The target was bacterial translation initiation factor IF-1.

Target sequence: MANNPLTEANGVVTEALPNTQFRVKLEDGREILAHLGGKMRLYHIKVMPGDNVRLQLSPYDDKGRITFRLK

Starting antibody Fv, numbered sequentially along each chain (H: marks heavy-chain residues, L: light-chain residues, and target residues have no prefix): VH: QVQLVQSGAEVKKPGASVKVSCKASGYTFTEYPMEWVRQAPRQGLEWMGEILPEDGTTRLNQKFKDRVTMTRDTSTSTVYMELSSLRSEDTAVYYCARDDFLYFMDYWGQGTLVTVSS VL: DIVMTQTPLSLSVTPGQPASISCRSSQSLVDEYGEIGLYWYLHKPGQPPQLLIYEASNRASGVPDRFSGSGSGTDFTLKISRVEAEDVGVYYCMQALELPLTFGGGTKVEIK

Predicted complex (target, then binder):
């Protein structure tokens, strides 16, 4: 694979789950399961329901990695 | 465009303290952590710690924990690193670096030379 | 703390020839989600460090494609397919799997 970014998306966190996982409603209407990216976990960035987030999406399932908290 | 502008070079005596500033512009200051990294002459890079400007939370390298303080002023978009009880081995160039959660330390300040000598 | 070991300590390279730099970590840099906490920086004389490679193999914006990173686990490599004069400087690997962030000792690249 070239060094292009994976598919990125924005969404709103709808539910906080155990083990730093979250449900996120994407702008296209899908609801996916996401985890915090390693750097966000390293810094203990708190993400809560209602937060706007940016994600990298898995090409194989409805999962994603949260890479940025918007706002 | 992202810029990090640091305060000027300083000369200090052993036992003194130094406070280096890093003023950020071109992005939302509170959304990105700020790292501090130093390099002593003919040595490699050494991470000193980080600050989260949103709430002021810090994570410090244990090597410096008792001697380093990191603060920020959100009204001026500026972070500060203060190193106390200076020793000759603290002579180094000190850098601030913005931390993007995907790209680690993507923008760096120009560096601040701190010289500790009697 | 995660110890990062770079080899060689220095390289003297004829322009246009390849260069390869090795970085080894004292423990795996791959987390439970498969993310790799390995980064490469170039510190050119008179400039602050610049990010070259993030997450082991991805080039940062503006980095020429002659730079490539590879590796997983504990063994990582930075390759420059054709060294140019502007590539002179000290290259560092860094881990960001856990705090404190730690750098390799650096590899100085010079033009012969």
């Amino acid at each position: 694979m070239a060094n292009n970014p994976l598919t990125e998306a924005n969404g709103v966190v709808t539910e906080a789950l155990p083990n730093t996982q979250f449900r996120v409603k994407l702008e296209d209407g899908r609801e996916i399961l996401a985890h915090l990216g390693g750097k966000m976990r390293l810094y203990h960035i708190k993400v809560m329901p209602g937060d706007n987030v940016r994600l990298q999406l898995s090409p194989y399932d409805d999962k994603g990695r949260i890479t940025f908290r918007l706002k | 465009q992202v810029q990090l502008v640091q305060s000027g070079a300083e000369v200090k005596k052993p036992g003194a303290s130094v406070k280096v500033s890093c003023k950020a512009s071109g992005y939302t200051f509170t959304e990105y952590p700020m790292e501090w990294v130093r390099q002593a002459p003919r040595q490699g890079l050494e991470w000193m710690g980080e600050i989260l400007p949103e709430d002021g939370t810090t994570r410090l390298n244990q090597k410096f924990k008792d001697r380093v303080t990191m603060t920020r002023d959100t009204s001026t978009s500026t972070v500060y690193m203060e190193l106390s009880s200076l020793r000759s081995e603290d002579t180094a160039v000190y850098y601030c670096a913005r931390d993007d959660f995907l790209y680690f330390m993507d923008y760096w300040g120009q560096g601040t030379l701190v010289t500790v000598s009697s | 703390d995660i110890v990062m070991t770079q080899t060689p300590l220095s390289l003297s390279v004829t322009p246009g020839q390849p260069a390869s730099i090795s970085c080894r970590s004292s423990q795996s840099l791959v987390d439970e989600y498969g993310e790799i906490g390995l980064y490469w920086y170039l510190h050119k004389p008179g400039q602050p460090p610049q990010l070259l490679i993030y997450e082991a193999s991805n080039r940062a914006s503006g980095v020429p494609d002659r730079f490539s990173g590879s590796g997983s686990g504990t063994d990582f490599t930075l390759k420059i397919s054709r060294v140019e004069a502007e590539d002179v400087g000290v290259y560092y690997c860094m881990q960001a799997l856990e705090l404190p962030l730690t750098f390799g000792g650096g590899t100085k690249v010079e033009i012969k």

All structures here were modeled, and every effect on binding is a prediction drawn from them, not a measurement.

## Mutant 1: H:E50L

The CDR-H2 replacement H:E50L gave a higher predicted affinity than the starting design. The glutamate had both hydrogen-bonded to target Y43 and lain against it, whereas leucine kept only the packing. Since H:E35 and H:D99 also offered carboxylates to this tyrosine, a nonpolar neighbor probably suited it better than another charge that was costly to bury. This mutant became the template, the design on which further replacements were made.

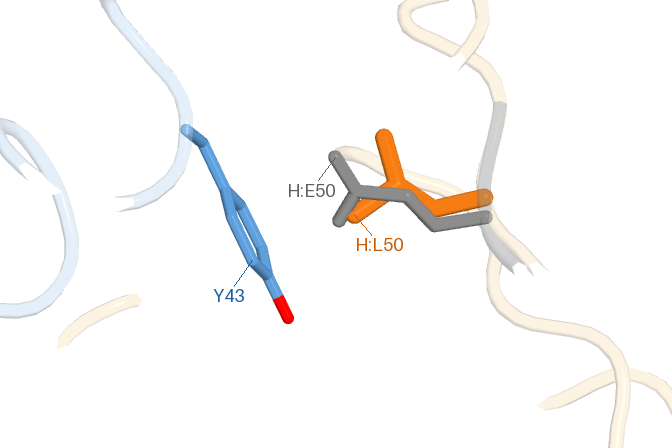
H:E50L beside target Y43, with the old side chain in gray, the new one in orange and the target in blue. Here and below, any dashes link polar atoms that lie close in one sampled model; a bond that most other predictions lack is treated as absent in the text.

## Mutant 2: H:L102N

Predicted affinity was essentially unchanged by H:L102N in CDR-H3. Asparagine rested against target Q56 as leucine had. Nearby, H:F101 gained contact with R54 and H:F104 with L42, while the losses included the packing of H:Y32 on F68. These shifts may have offset one another, and the template was kept.

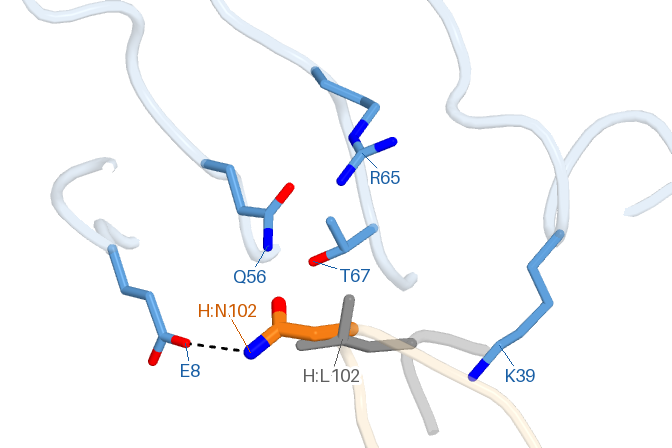
H:L102N among target E8, K39, Q56, R65 and T67.

## Mutant 3: L:L97Q

With L:L97Q in CDR-L3, predicted affinity stayed near that of the template. Leucine and glutamine each only grazed target L42, so polarity seemed to matter little at this peripheral position. The replacement was not retained.

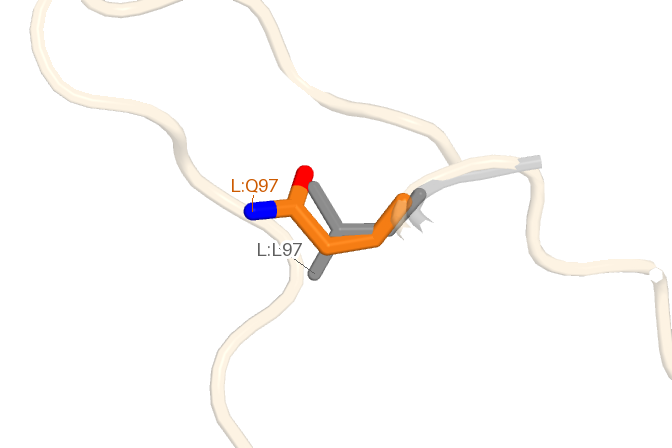
L:L97Q, with no target residue near enough to be shown.

## Mutant 4: H:F104G

H:F104G, in CDR-H3, made predicted affinity far higher. Phenylalanine had pressed against target K39, which glycine scarcely reached. Elsewhere in the loop, H:D100 formed a salt bridge with R54 and H:D99 stopped packing on Y43. These contacts alone did not account for so large an effect. The ring may have crowded the target helix bearing K39, or glycine may have let the loop settle into a more favorable shape. The replacement joined H:E50L in the template.

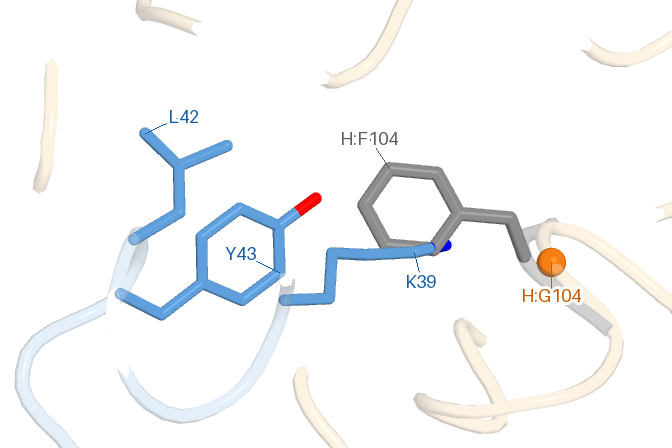
H:F104G next to target K39, L42 and Y43.

## Mutant 5: L:D31Y

The CDR-L1 mutant L:D31Y roughly matched the template in predicted affinity. A salt bridge from aspartate to target R41 gave way to tyrosine packing against G38. The neighboring L:E32 and L:Y33 picked up hydrogen bonds to N19, while L:Y33 left R41 and L:E35 lost its hydrogen bond to target H35. The loop appeared to have traded one set of interactions for a comparable one, and the aspartate was kept.

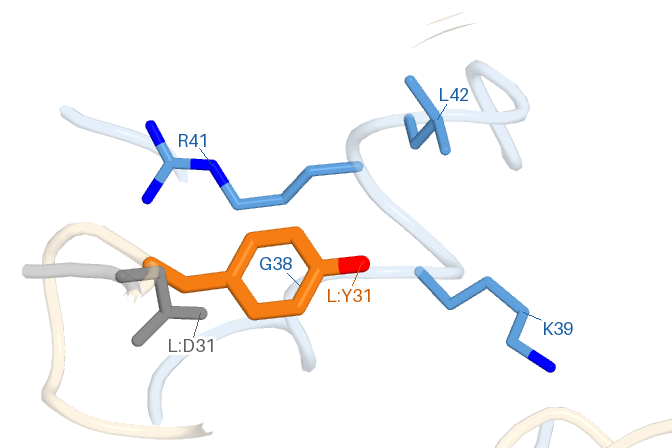
L:D31Y with target G38, K39, R41 and L42.

## Mutant 6: L:E55F

Predicted affinity was lower after L:E55F in CDR-L2. Glutamate had formed a salt bridge with target R65, whereas phenylalanine could lie against the arginine but not balance its charge. The bridge from H:D100 to R54 and the hydrogen bond from L:E35 to target H35 also disappeared. Loss of charge pairing at R65 was the most direct explanation, and the mutant was set aside.

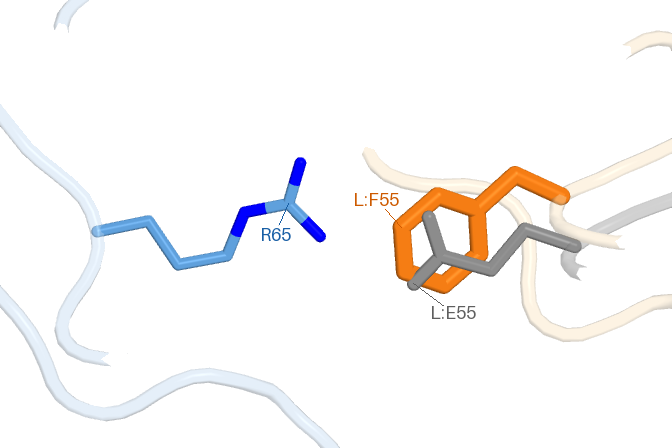
L:E55F facing target R65.

## Mutant 7: H:L50E + H:D99A

The pair H:L50E + H:D99A had a far lower predicted affinity than the template. The restored glutamate regained its hydrogen bond to target Y43, but alanine in CDR-H3 gave up both the aspartate's hydrogen bond to Y43 and its salt bridge with K39. H:D100 also parted from R54. Reversing the first mutant's gain probably explained some of the drop, although the share due to H:D99A was not isolated. Neither replacement was carried forward.

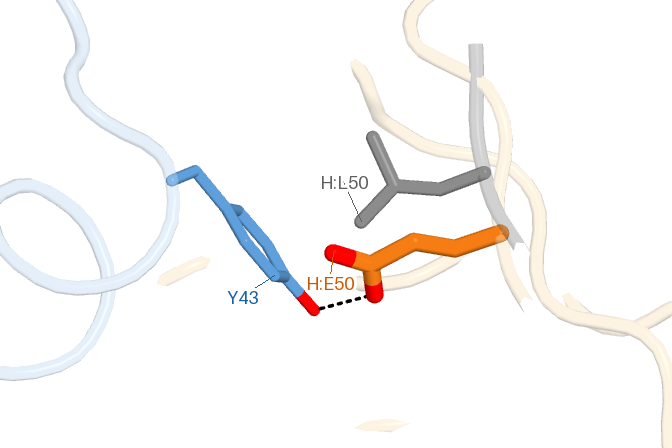
H:L50E beside target Y43.

## Mutant 8: H:F101L

H:F101L in CDR-H3 made little difference to predicted affinity. Phenylalanine had occupied a hydrophobic patch formed by target M40, Y43, I45 and F68. Leucine no longer reached F68 but covered the rest, which was apparently sufficient. The template kept phenylalanine.

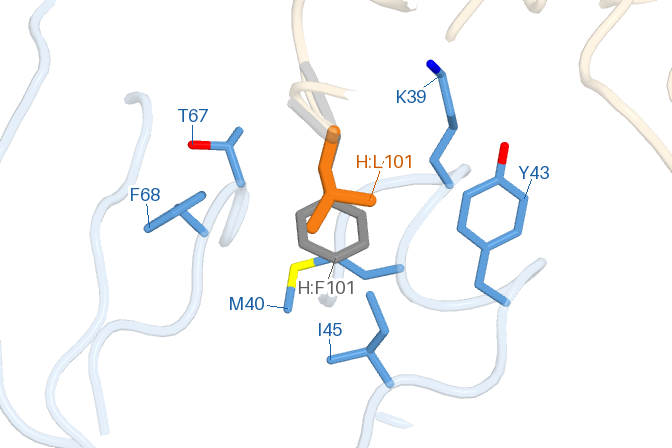
H:F101L amid target residues including M40, Y43, I45 and F68.

## Mutant 9: L:E32Q

Removing a CDR-L1 charge with L:E32Q left predicted affinity about level. The salt bridge to target R41 was lost, and glutamine made only glancing contact. R41 also had L:D31 as a partner, which may have made this bridge dispensable. The pairing of H:D100 with R54 vanished too, suggesting that it contributed little. The template stayed as it was.

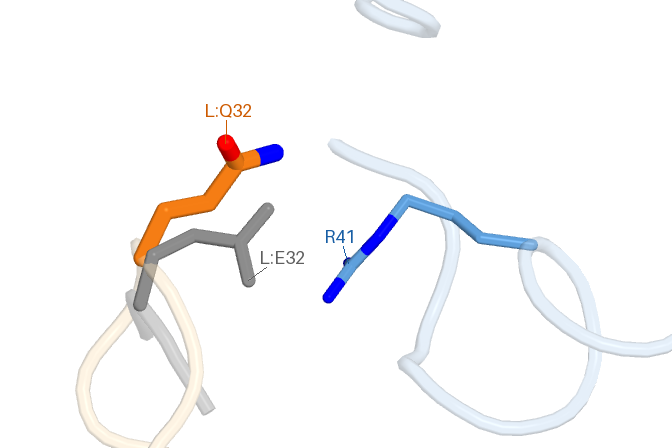
L:E32Q near target R41.

## Mutant 10: H:Y32F

No appreciable change in predicted affinity followed H:Y32F in CDR-H1. Either ring packed against target F68, so the tyrosine hydroxyl seemed unnecessary for that contact. The replacement was not adopted.

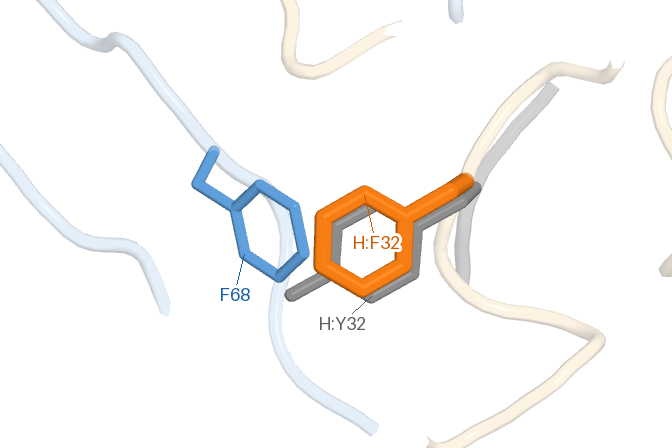
H:Y32F against target F68.

## Mutant 11: H:D100F + H:L102N

Together, the CDR-H3 replacements H:D100F + H:L102N yielded a higher predicted affinity. At H:100, the salt bridge to target R54 was exchanged for aromatic packing on F68. At H:102, leucine had leaned on Q56, whereas asparagine hydrogen-bonded to the backbone of K39 and lay against R65. The rest of the loop engaged further: H:D99 packed on Y43, the backbone of H:F101 hydrogen-bonded to K39, and H:Y103 did so to Q56.

H:L102N alone had been neutral in an earlier template that still carried H:F104. The gain could therefore have come from the new phenylalanine, from asparagine in a reshaped loop, or from both. Both entered the template.

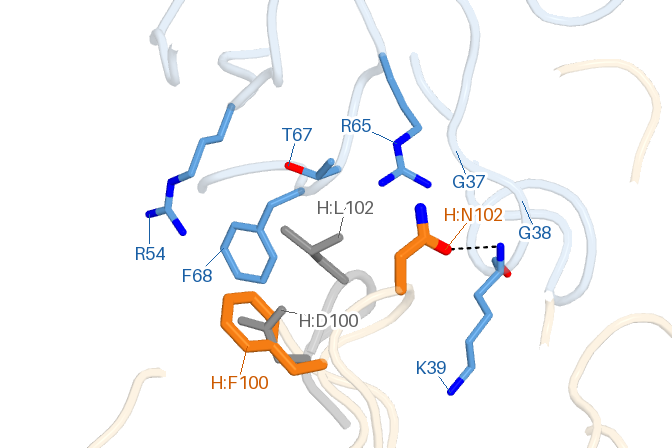
H:D100F + H:L102N with target residues including K39, R54, R65 and F68.

## Mutant 12: H:D99S + L:A96G

Predicted affinity held steady with H:D99S + L:A96G, in CDR-H3 and CDR-L3. Serine lost the aspartate's salt bridge to target K39 and hardly touched Y43, while glycine gave up alanine's packing on K39. New packing by H:E35 on Y43, H:Y103 on T67 and L:Y39 on K39 may have compensated. H:D99 was thus not indispensable in this setting, a reason for caution in blaming mutant 7 on its loss alone. Neither replacement was kept.

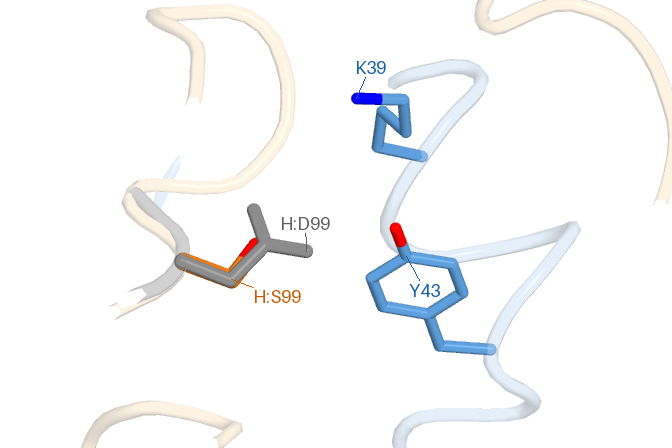
H:D99S with target K39 and Y43.

## Mutant 13: L:Y33N

The CDR-L1 replacement L:Y33N was about neutral for predicted affinity. Tyrosine had touched target H35 and R41, and the smaller asparagine retained only H35, while L:E35 gained contact with G37. A large ring did not appear necessary here, but the template was left unaltered.

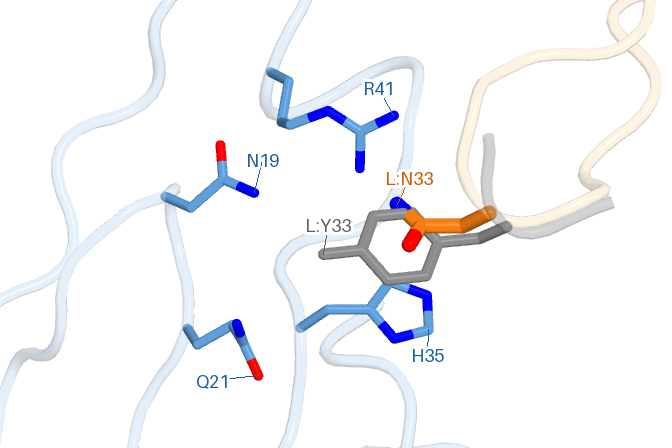
L:Y33N among target N19, Q21, H35 and R41.

## Mutant 14: H:F101Y

Adding a hydroxyl through H:F101Y left predicted affinity much the same. Tyrosine reproduced the packing of phenylalanine on target K39, M40, Y43, I45 and F68, and its backbone kept the hydrogen bond to K39. The patch seemed to accept the hydroxyl without profiting from it, and phenylalanine remained.

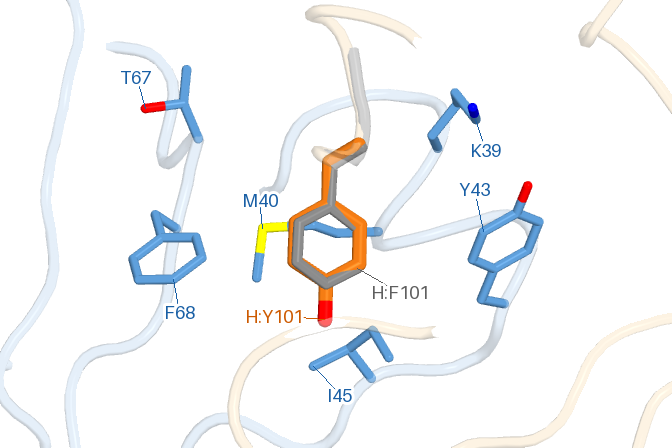
H:F101Y surrounded by target K39, M40, Y43, I45, T67 and F68.

## Mutant 15: H:F101I

At the same position, H:F101I resulted in lower predicted affinity. Isoleucine preserved the backbone hydrogen bond and most of the packing but lost touch with target Y43, and new contacts from H:Y103 to T67 did not make up the difference. Phenylalanine, tyrosine and, in an earlier template, leucine had all reached Y43. Isoleucine, branched close to the backbone, probably had a less suitable shape for that contact. It was not carried forward.

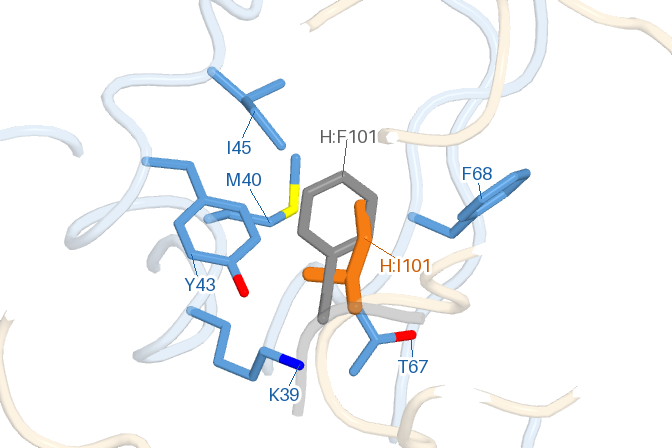
H:F101I surrounded by target K39, M40, Y43, I45, T67 and F68.

## Mutant 16: H:E35Y

The CDR-H1 mutant H:E35Y came out lower than the template in predicted affinity. Like glutamate, tyrosine hydrogen-bonded to target Y43, and it added packing there, so the local contacts did not explain the decline. H:R59 ceased to pack on target H44, perhaps because the bulkier residue disturbed its surroundings. The glutamate was retained.

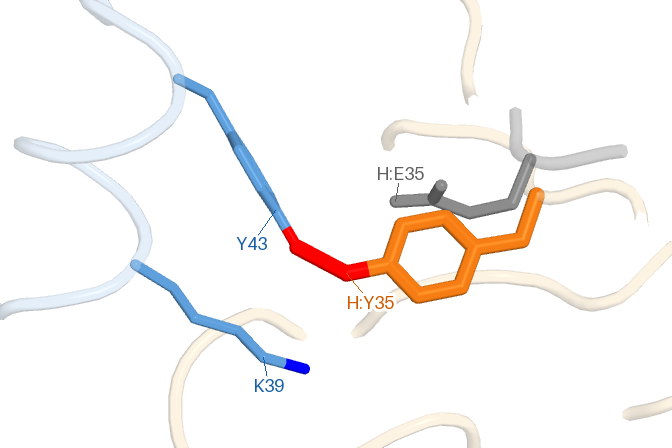
H:E35Y near target K39 and Y43.

## The resulting design

The best design of the series was mutant 11, which differed from the start by H:E50L + H:D100F + H:L102N + H:F104G. Its predicted affinity was far higher than that of the starting antibody, and its interface was modeled with confidence.

Final sequence: VH: QVQLVQSGAEVKKPGASVKVSCKASGYTFTEYPMEWVRQAPRQGLEWMGLILPEDGTTRLNQKFKDRVTMTRDTSTSTVYMELSSLRSEDTAVYYCARDFFNYGMDYWGQGTLVTVSS VL: DIVMTQTPLSLSVTPGQPASISCRSSQSLVDEYGEIGLYWYLHKPGQPPQLLIYEASNRASGVPDRFSGSGSGTDFTLKISRVEAEDVGVYYCMQALELPLTFGGGTKVEIK

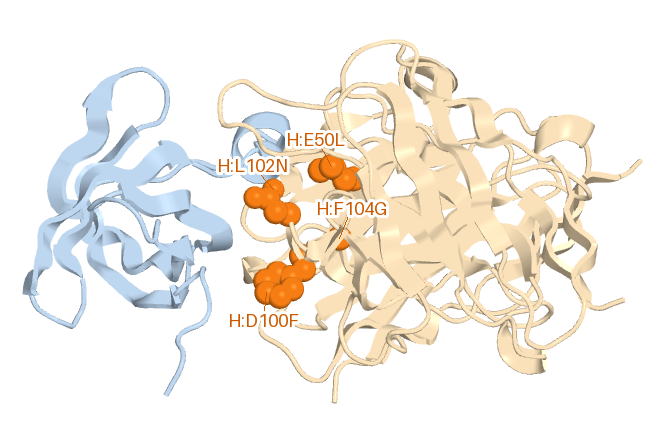
The whole final complex, with the target in pale blue, the antibody in pale orange and the side chains that differ from the start as orange spheres.

The predictions favored a binder that surrounded target Y43 and the adjoining hydrophobic patch with well-fitted heavy-chain residues. This meant leucine over glutamate at H:50, glutamate over tyrosine at H:35, and a residue at H:101 able to reach Y43 as well as M40 and I45, as phenylalanine, tyrosine and leucine did. Elsewhere in CDR-H3, they strongly favored glycine over phenylalanine at H:104, and also favored the combination of H:F100 against F68 with H:N102 at the backbone of K39.

On the light chain, they favored an acid at L:55 opposite target R65, whereas the contacts of L:31, L:32 and L:33 with R41 could each be given up in turn. The choices to avoid were a bulky ring at H:104, isoleucine at H:101, aromatic replacements for the glutamates at H:35 and L:55, and especially glutamate at H:50 combined with alanine at H:99.